The target is the molybdopterin synthase sulfur carrier subunit from Bryopsida.

Target sequence: MEGSQQEYVGSGKEKVGEVQALLFAKAQELAGVSQITLEIQKGWTTANCFEAVMTKYPALKAIRSCMMVALNHDYVTEPVAVKDGDELALIPPISGG

Starting minibinder: SEAMRRLRKKIRRSLTLYRTAARAIAKIIALQNSPDQSEATQAEIRELARHTITALDAFEIVLASP

Backbone model:
């Protein structure tokens, strides 16, 4: 990064809520947790949330391409904006393992 | 109680999966009833069917967990 940075932009103003990421089946097994609270920033989509989970739990990268992703119970195939209180479900197929 | 909290968590996780499956089924029904029966529509129905099965399989695992 170059030039000046506004200190407060990187902290309080970037966080606009939380999304609950629920992990099922193989995703739960690989991550070792059933649920992750994600702090979201302005402009975040389901893709940002998904990548944050992959970064925090790299073992999930082994199954990233086969996971179904649902935002508030709706399957998503393209990035969709997220907001405070949203629920993101990561559901890999069972028979594929 | 702690036992009740664990049960509520299990129920909530189960409901997430059930609702996801139910919404996928509702979309399949809507697509089957639409006038557009193109290959794109048929591919979407097949994808939703796979997602329905995936959610229901995971639901069974949640129900079987301690």
């Amino acid at each position: 990064m170059e030039g000046s940075q506004q200190e407060y932009v990187g902290s309080g103003k970037e966080k606009v809520g939380e999304v609950q990421a629920l992990l099922f089946a193989k995703a739960q097994e690989l991550a070792g947790v059933s649920q992750i609270t994600l702090e979201i920033q302005k402009g975040w989509t389901t893709a940002n949330c998904f990548e944050a989970v992959m970064t925090k739990y790299p073992a999930l990268k082994a199954i990233r391409s086969c996971m179904m992703v649902a935002l508030n119970h709706d399957y998503v195939t393209e990035p969709v904006a997220v907001k405070d209180g949203d629920e993101l479900a990561l559901i890999p197929p069972i028979s594929g393992g | 109680s702690e036992a009740m909290r664990r049960l509520r968590k299990k129920i909530r996780r189960s409901l997430t999966l059930y609702r996801t499956a139910a919404r996928a089924i509702a979309k399949i029904i809507a697509l089957q009833n639409s006038p557009d029966q193109s290959e794109a529509t048929q591919a979407e129905i097949r994808e939703l069917a796979r997602h329905t099965i995936t959610a229901l399989d995971a639901f069974e695992i949640v129900l079987a967990s301690p």

All structures and binding outcomes described here are computed, not measured.

## Variant 1

Problem: Binder K9 hydrogen-bonds to target S34, while R19, D57 and V62 touch target H73, I94 and F24, respectively. How does K9A+R19E+D57L+V62I compare with the start?

Solution: It is expected to be a much weaker binder, so the start remains the running best. E19, L57 and I62 keep their partners, but A9 loses the hydrogen bond, which may contribute.

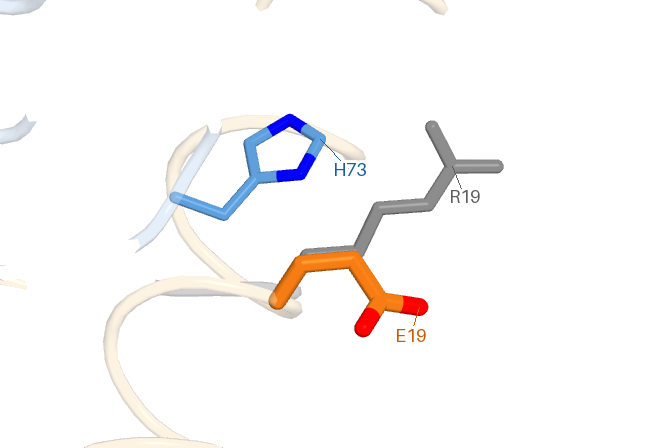
R19E beside target H73, with the old side chain gray, the new one orange and the target blue. Dashes in these pictures mark polar contacts in a single prediction; only those that persist from model to model count as bonds in the text.

## Variant 2

Problem: Binder R13 hydrogen-bonds to target Q28 and the L23 and S34 backbones, and lies against F24. K27 pairs with target D74; D57 and V62 touch target I94 and F24. What does R13A+K27R+D57M+V62L do?

Solution: It underperforms badly in silico. A13 keeps only F24, M57 keeps I94, and R27 and L62 disengage. Losing arginine's long reach and hydrogen-bond donors probably matters.

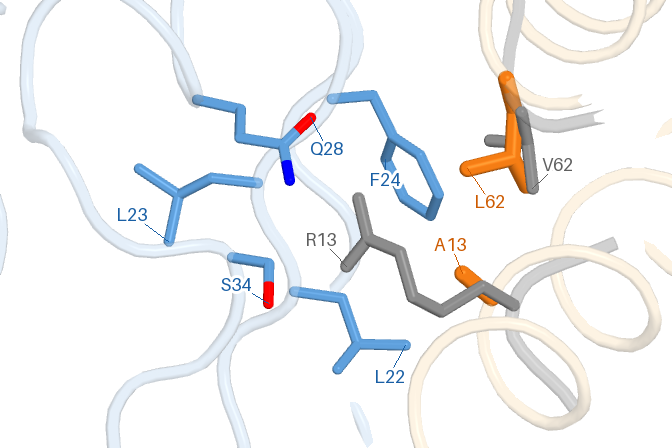
R13A+V62L near target L23, F24, Q28 and S34.

## Variant 3

Problem: Binder K9 and T16 hydrogen-bond to target S34 and E87, R19 touches target H73, and R23 forms a salt bridge with target D74. How does K9R+T16R+R19Y+R23A fare?

Solution: A far weaker binder is expected. No reliable pose emerges, though alanine cannot form the salt bridge and R16 may crowd threonine's site.

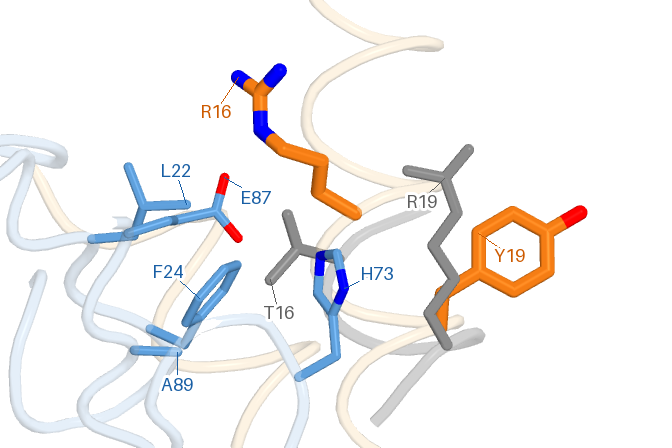
T16R+R19Y overlaid on the earlier pose, near target L22, F24, H73 and E87.

## Variant 4

Problem: Binder K9 bonds to target S34, and H51 rests against target M68 and Y75. What follows from K9R+H51K?

Solution: In silico, it underperforms heavily. Its placement is uncertain; lysine's charge may suit the largely nonpolar M68 and Y75 poorly, but neither mutation is isolated.

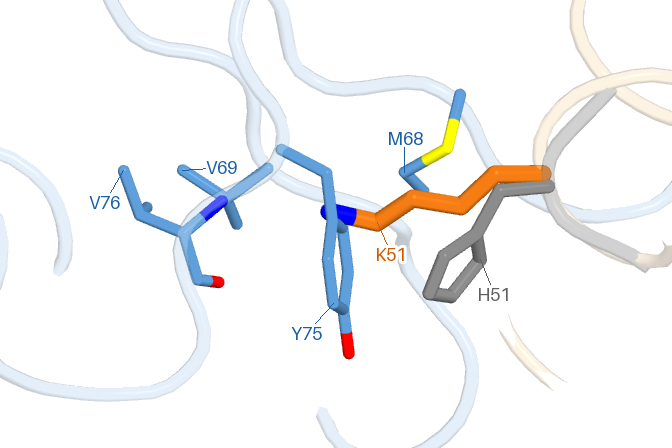
H51K overlaid on the earlier pose, near target M68 and Y75.

## Variant 5

Problem: Binder K9 contacts target S34, R19 and R23 touch target H73, and R23 and K27 pair with target D74. What about K9Q+R19H+R23Q+K27R?

Solution: It is expected to be a weaker binder. H19 and Q23 retain H73, but Q9 only grazes S34, and both salt bridges vanish, a plausible cost.

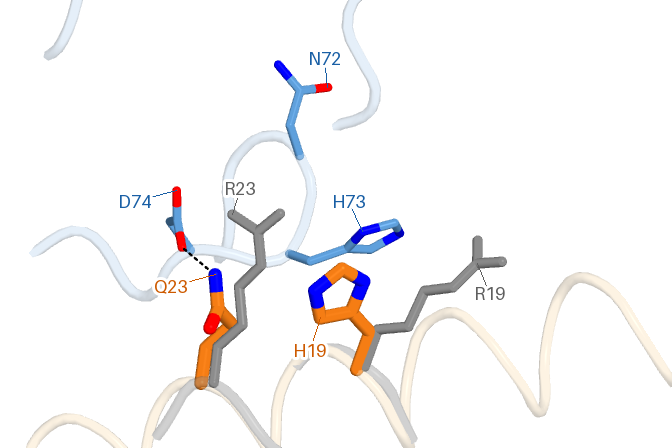
R19H+R23Q beside target N72, H73 and D74.

## Variant 6

Problem: Binder R13 and T16 share target F24 and supply hydrogen bonds; H51 touches target M68 and Y75, and T54 target I91. How does R13T+T16L+H51W+T54Y perform?

Solution: It greatly underperforms in silico, with no dependable pose. Lost hydrogen bonds and crowding by two large rings are possible causes.

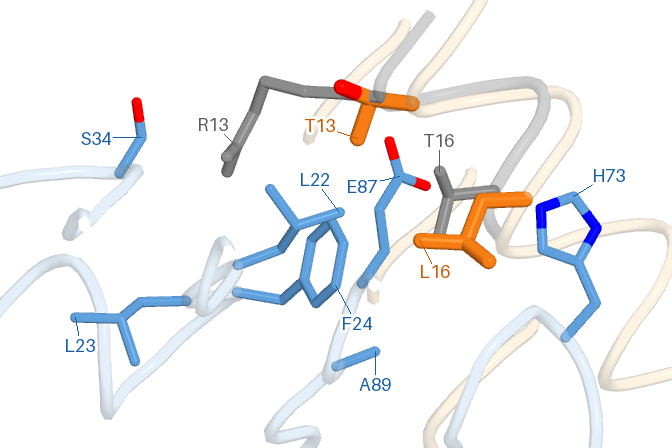
R13T+T16L near target L22, F24, S34 and E87.

## Variant 7

Problem: Binder T20 touches target H73, and K27 pairs with target D74. What is the effect of T20W+K27Y?

Solution: The expected result is a much weaker binder. Its contacts are unresolved, but tryptophan may be too bulky here, and tyrosine lacks lysine's charge.

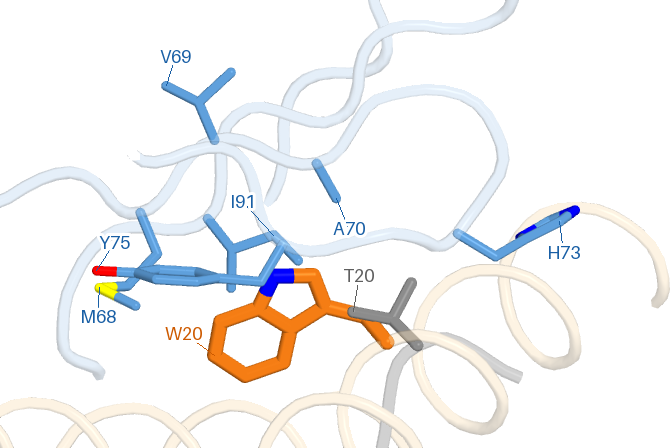
T20W among target M68, A70, H73, Y75 and I91.

## Variant 8

Problem: Binder R13 bonds to target L23, Q28 and S34, and R19 touches target H73; E47 and A55 lack stable partners. How does R13N+R19K+E47L+A55L compare?

Solution: It underperforms sharply in silico and cannot be placed reliably. Asparagine is probably too short to reproduce arginine's hydrogen bonds.

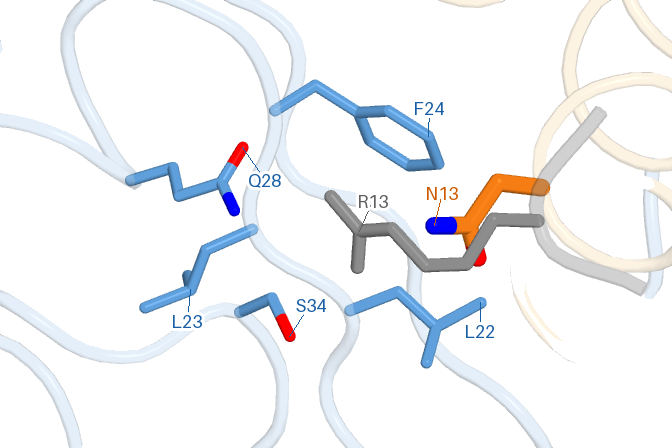
R13N near target L23, F24, Q28 and S34.

## Variant 9

Problem: Binder A24 makes no lasting contact, while H51 touches target M68 and Y75. What does A24L+H51M do?

Solution: It is expected to be a stronger binder and becomes the running best. L24 and M51 both meet M68 and Y75, and binder K27 and L48 join them on Y75, although T20 leaves target H73. Fuller nonpolar coverage likely helps, with neither mutation tested alone.

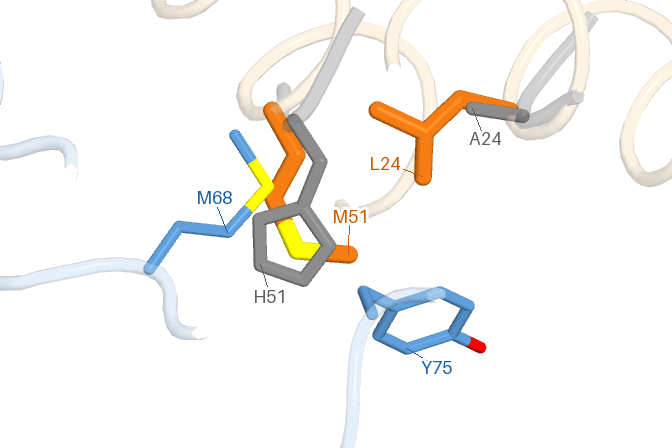
A24L+H51M beside target M68 and Y75.

## Variant 10

Problem: Binder R13 bonds to target L23, Q28 and S34, while A55 grazes target M68 and I91. How does R13S+A55M compare with the running best?

Solution: In silico, it underperforms by a wide margin. M55 settles against M68 and I91, but binder T54 loses both, and S13 touches only target F24. The lost contacts apparently outweigh the new packing.

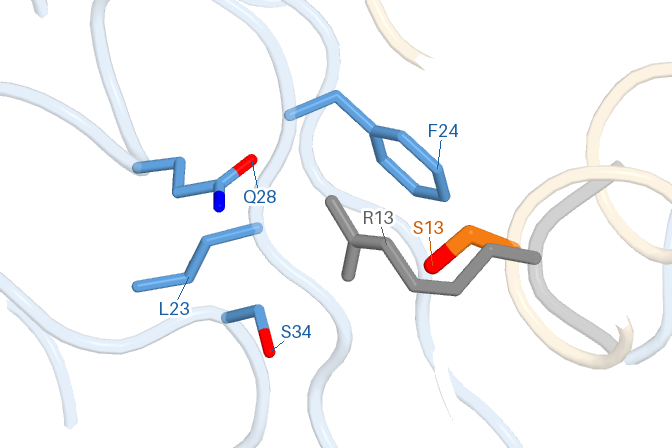
R13S near target L23, F24, Q28 and S34.

## Variant 11

Problem: Binder R12 pairs with target E87, R13 holds its hydrogen-bond network, and R19 and I61 touch target H73 and I94. What about R12K+R13Q+R19L+I61Q?

Solution: A weaker binder is expected. L19 retains H73, K12 and Q61 make only faint contacts, and Q13 keeps just target F24. Polarity alone seems insufficient to replace R13.

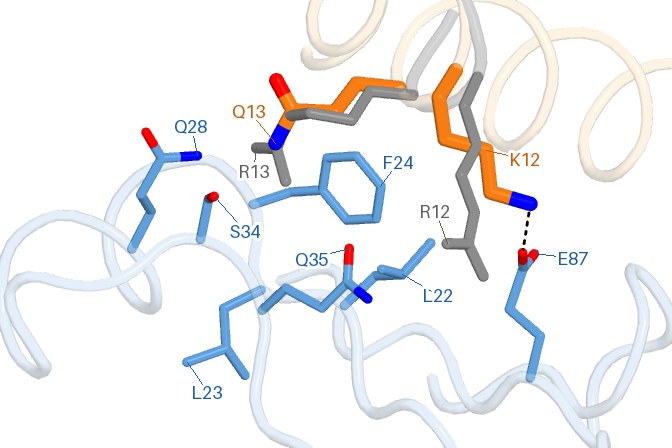
R12K+R13Q near target F24, Q28, S34 and E87.

## Variant 12

Problem: Binder R13 bonds to target L23, Q28 and S34, whereas R50 has no regular partner. How does R13G+R50I fare?

Solution: It underperforms in silico. G13 merely brushes target F24, binder K9 loses S34, and I50 stays unengaged. Removing the R13 side chain is the likelier cause.

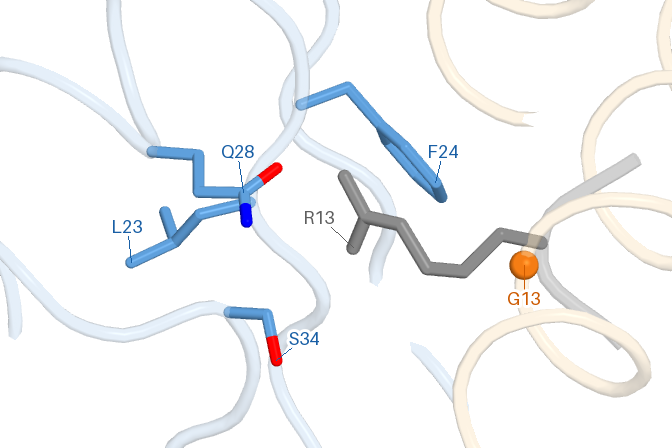
R13G near target L23, F24, Q28 and S34.

## Variant 13

Problem: Binder L24 lies against target M68 and Y75, and E44 skims Y75. What follows from L24F+E44L?

Solution: It is expected to be a far weaker binder. F24 on the binder keeps both partners, but binder K27, L44 and L48 lack steady contact with Y75. The rigid ring may disturb neighboring packing, though the contacts hardly explain so large a drop.

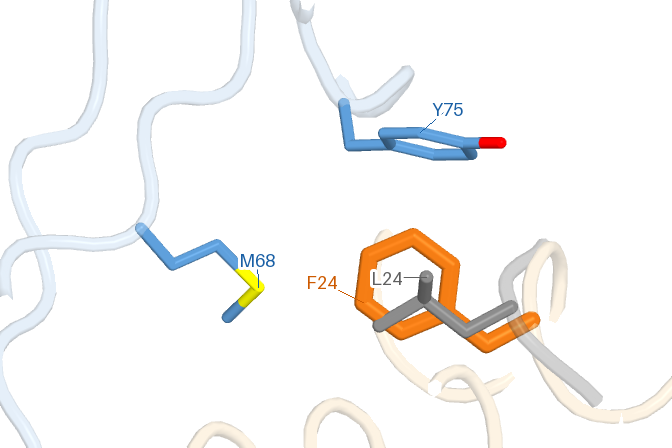
L24F beside target M68 and Y75.

## Variant 14

Problem: Binder L17 touches target F24 and I91, R19 target H73, and L48 target Y75; A55 grazes target M68 and I91. How does L17E+R19K+L48F+A55V perform?

Solution: It underperforms severely in silico, without a trustworthy pose. Burying glutamate's charge against two hydrophobic residues is a likely penalty.

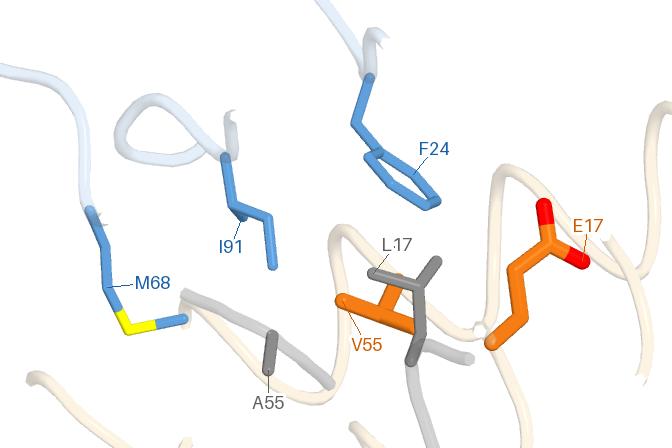
L17E+A55V near target F24, M68 and I91.

## Variant 15

Problem: Binder T20 lightly touches target A70, H73 and I91, and A40 has no stable contact. What does T20I+A40G do?

Solution: Predicted binding is about unchanged, and the mutations are not kept. I20 fits against A70 and H73, but binder R12 loses its salt bridge to target E87, perhaps offsetting the gain.

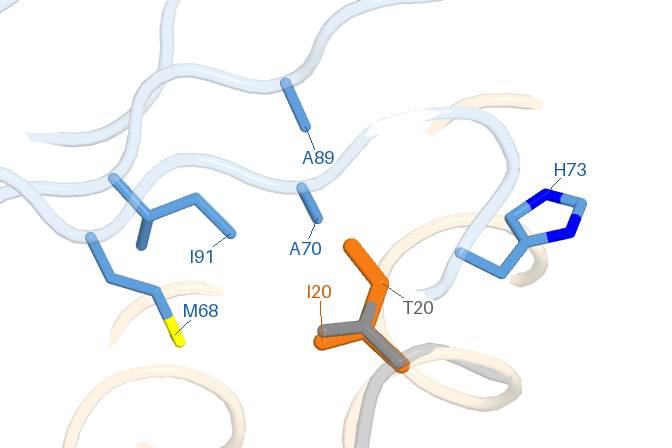
T20I near target A70, H73 and I91.

## Variant 16

Problem: Binder L17 touches target F24 and I91, R23 pairs with target D74, M51 covers target M68 and Y75, and D57 meets target I94. What about L17E+R23N+M51R+D57L?

Solution: A much weaker binder is expected, and its pose is uncertain. Two charges at hydrophobic sites and a forfeited salt bridge could each contribute.

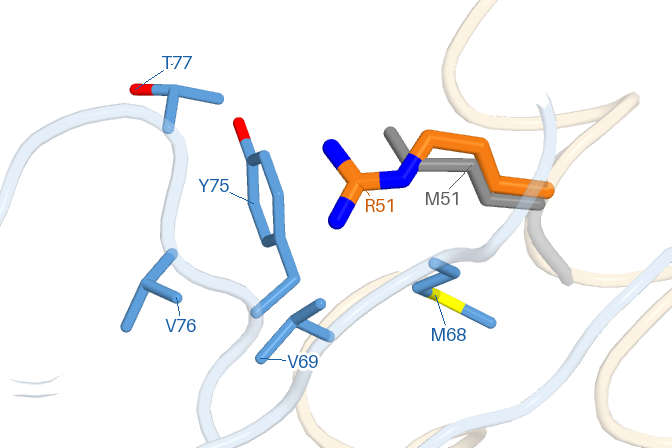
M51R overlaid on the earlier pose, near target M68 and Y75.

## Variant 17

Problem: Binder R19 and R23 touch target H73, and R23 also pairs with target D74. How does R19D+R23K compare?

Solution: It roughly ties in silico, so the running best stands. D19 hydrogen-bonds to H73 and K23 preserves the salt bridge, suggesting that either positive side chain can serve at 23.

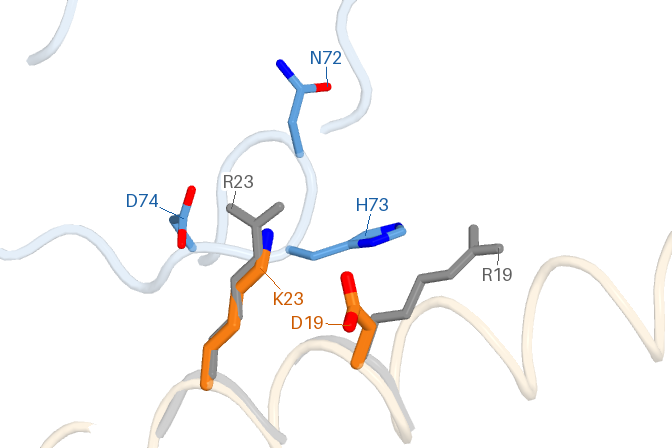
R19D+R23K beside target N72, H73 and D74.

## Variant 18

Problem: Binder T16 touches target L22 and F24 and bonds to E87. T20 grazes target A70, H73 and I91, T54 meets target M68 and I91, and Q32 is unengaged. How does T16V+T20I+Q32R+T54I fare?

Solution: It outperforms in silico and becomes the running best. V16 keeps only L22, I20 engages A70 and H73, I54 adds target P93, and R32 stays free. Binder E47 gains a hydrogen bond to target Y75. Swapping threonines for similarly branched nonpolar residues plausibly improves packing, but no single mutation can be credited.

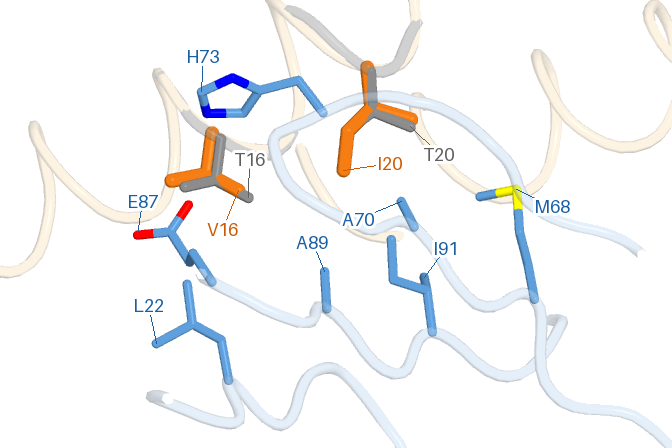
T16V+T20I near target L22, A70, H73 and E87.

## Variant 19

Problem: Binder R13 holds its hydrogen-bond network, V16 touches target L22, L17 target F24 and I91, and I20 target A70 and H73. What follows from R13G+V16F+L17I+I20H?

Solution: It is expected to be a far weaker binder, with no credible pose. Glycine removes arginine's bonds and may loosen the helix, while the reshaped neighbors may fit poorly.

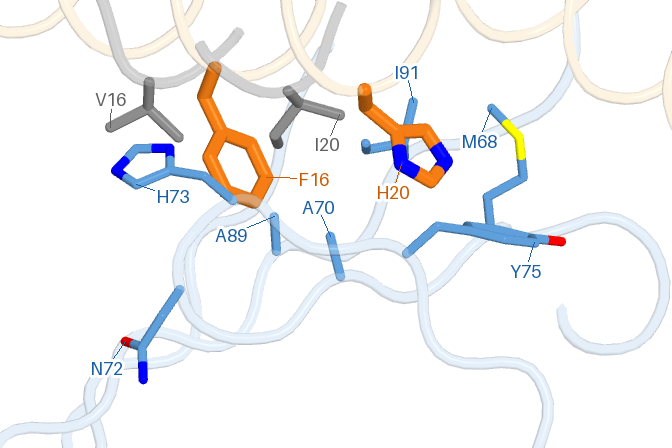
V16F+I20H near target A70, H73, A89 and I91.

## What the target wants

The best design overall is variant 18, which carries T16V+T20I+A24L+Q32R+H51M+T54I and is expected to be a much stronger binder than the start.

Final sequence: SEAMRRLRKKIRRSLVLYRIAARLIAKIIALRNSPDQSEATQAEIRELARMTIIALDAFEIVLASP

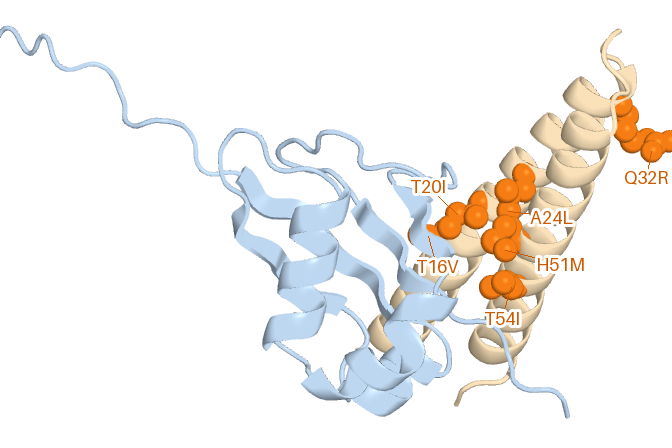
The final complex, with the target pale blue, the binder pale orange and mutated side chains as orange spheres.

The predictions favor arginine at binder position 13, reaching target Q28 and the L23 and S34 backbones. Every variant replacing it underperforms, although each carries other mutations. They also favor a positive residue at 23 opposite target D74, and possibly K9 beside target S34. Position 19 appears more tolerant.

Elsewhere they favor medium-sized nonpolar side chains: V16 on target L22, L17 on target F24 and I91, I20 on target A70 and H73, L24, L48 and M51 around target Y75, and I54 on target M68, I91 and P93. Binder I61 and V62 extend this surface to target I94 and F24.

Judging from combined mutations, the predictions disfavor charges at binder positions 17 and 51, and bulky aromatic rings at 16, 20, 24 and 54.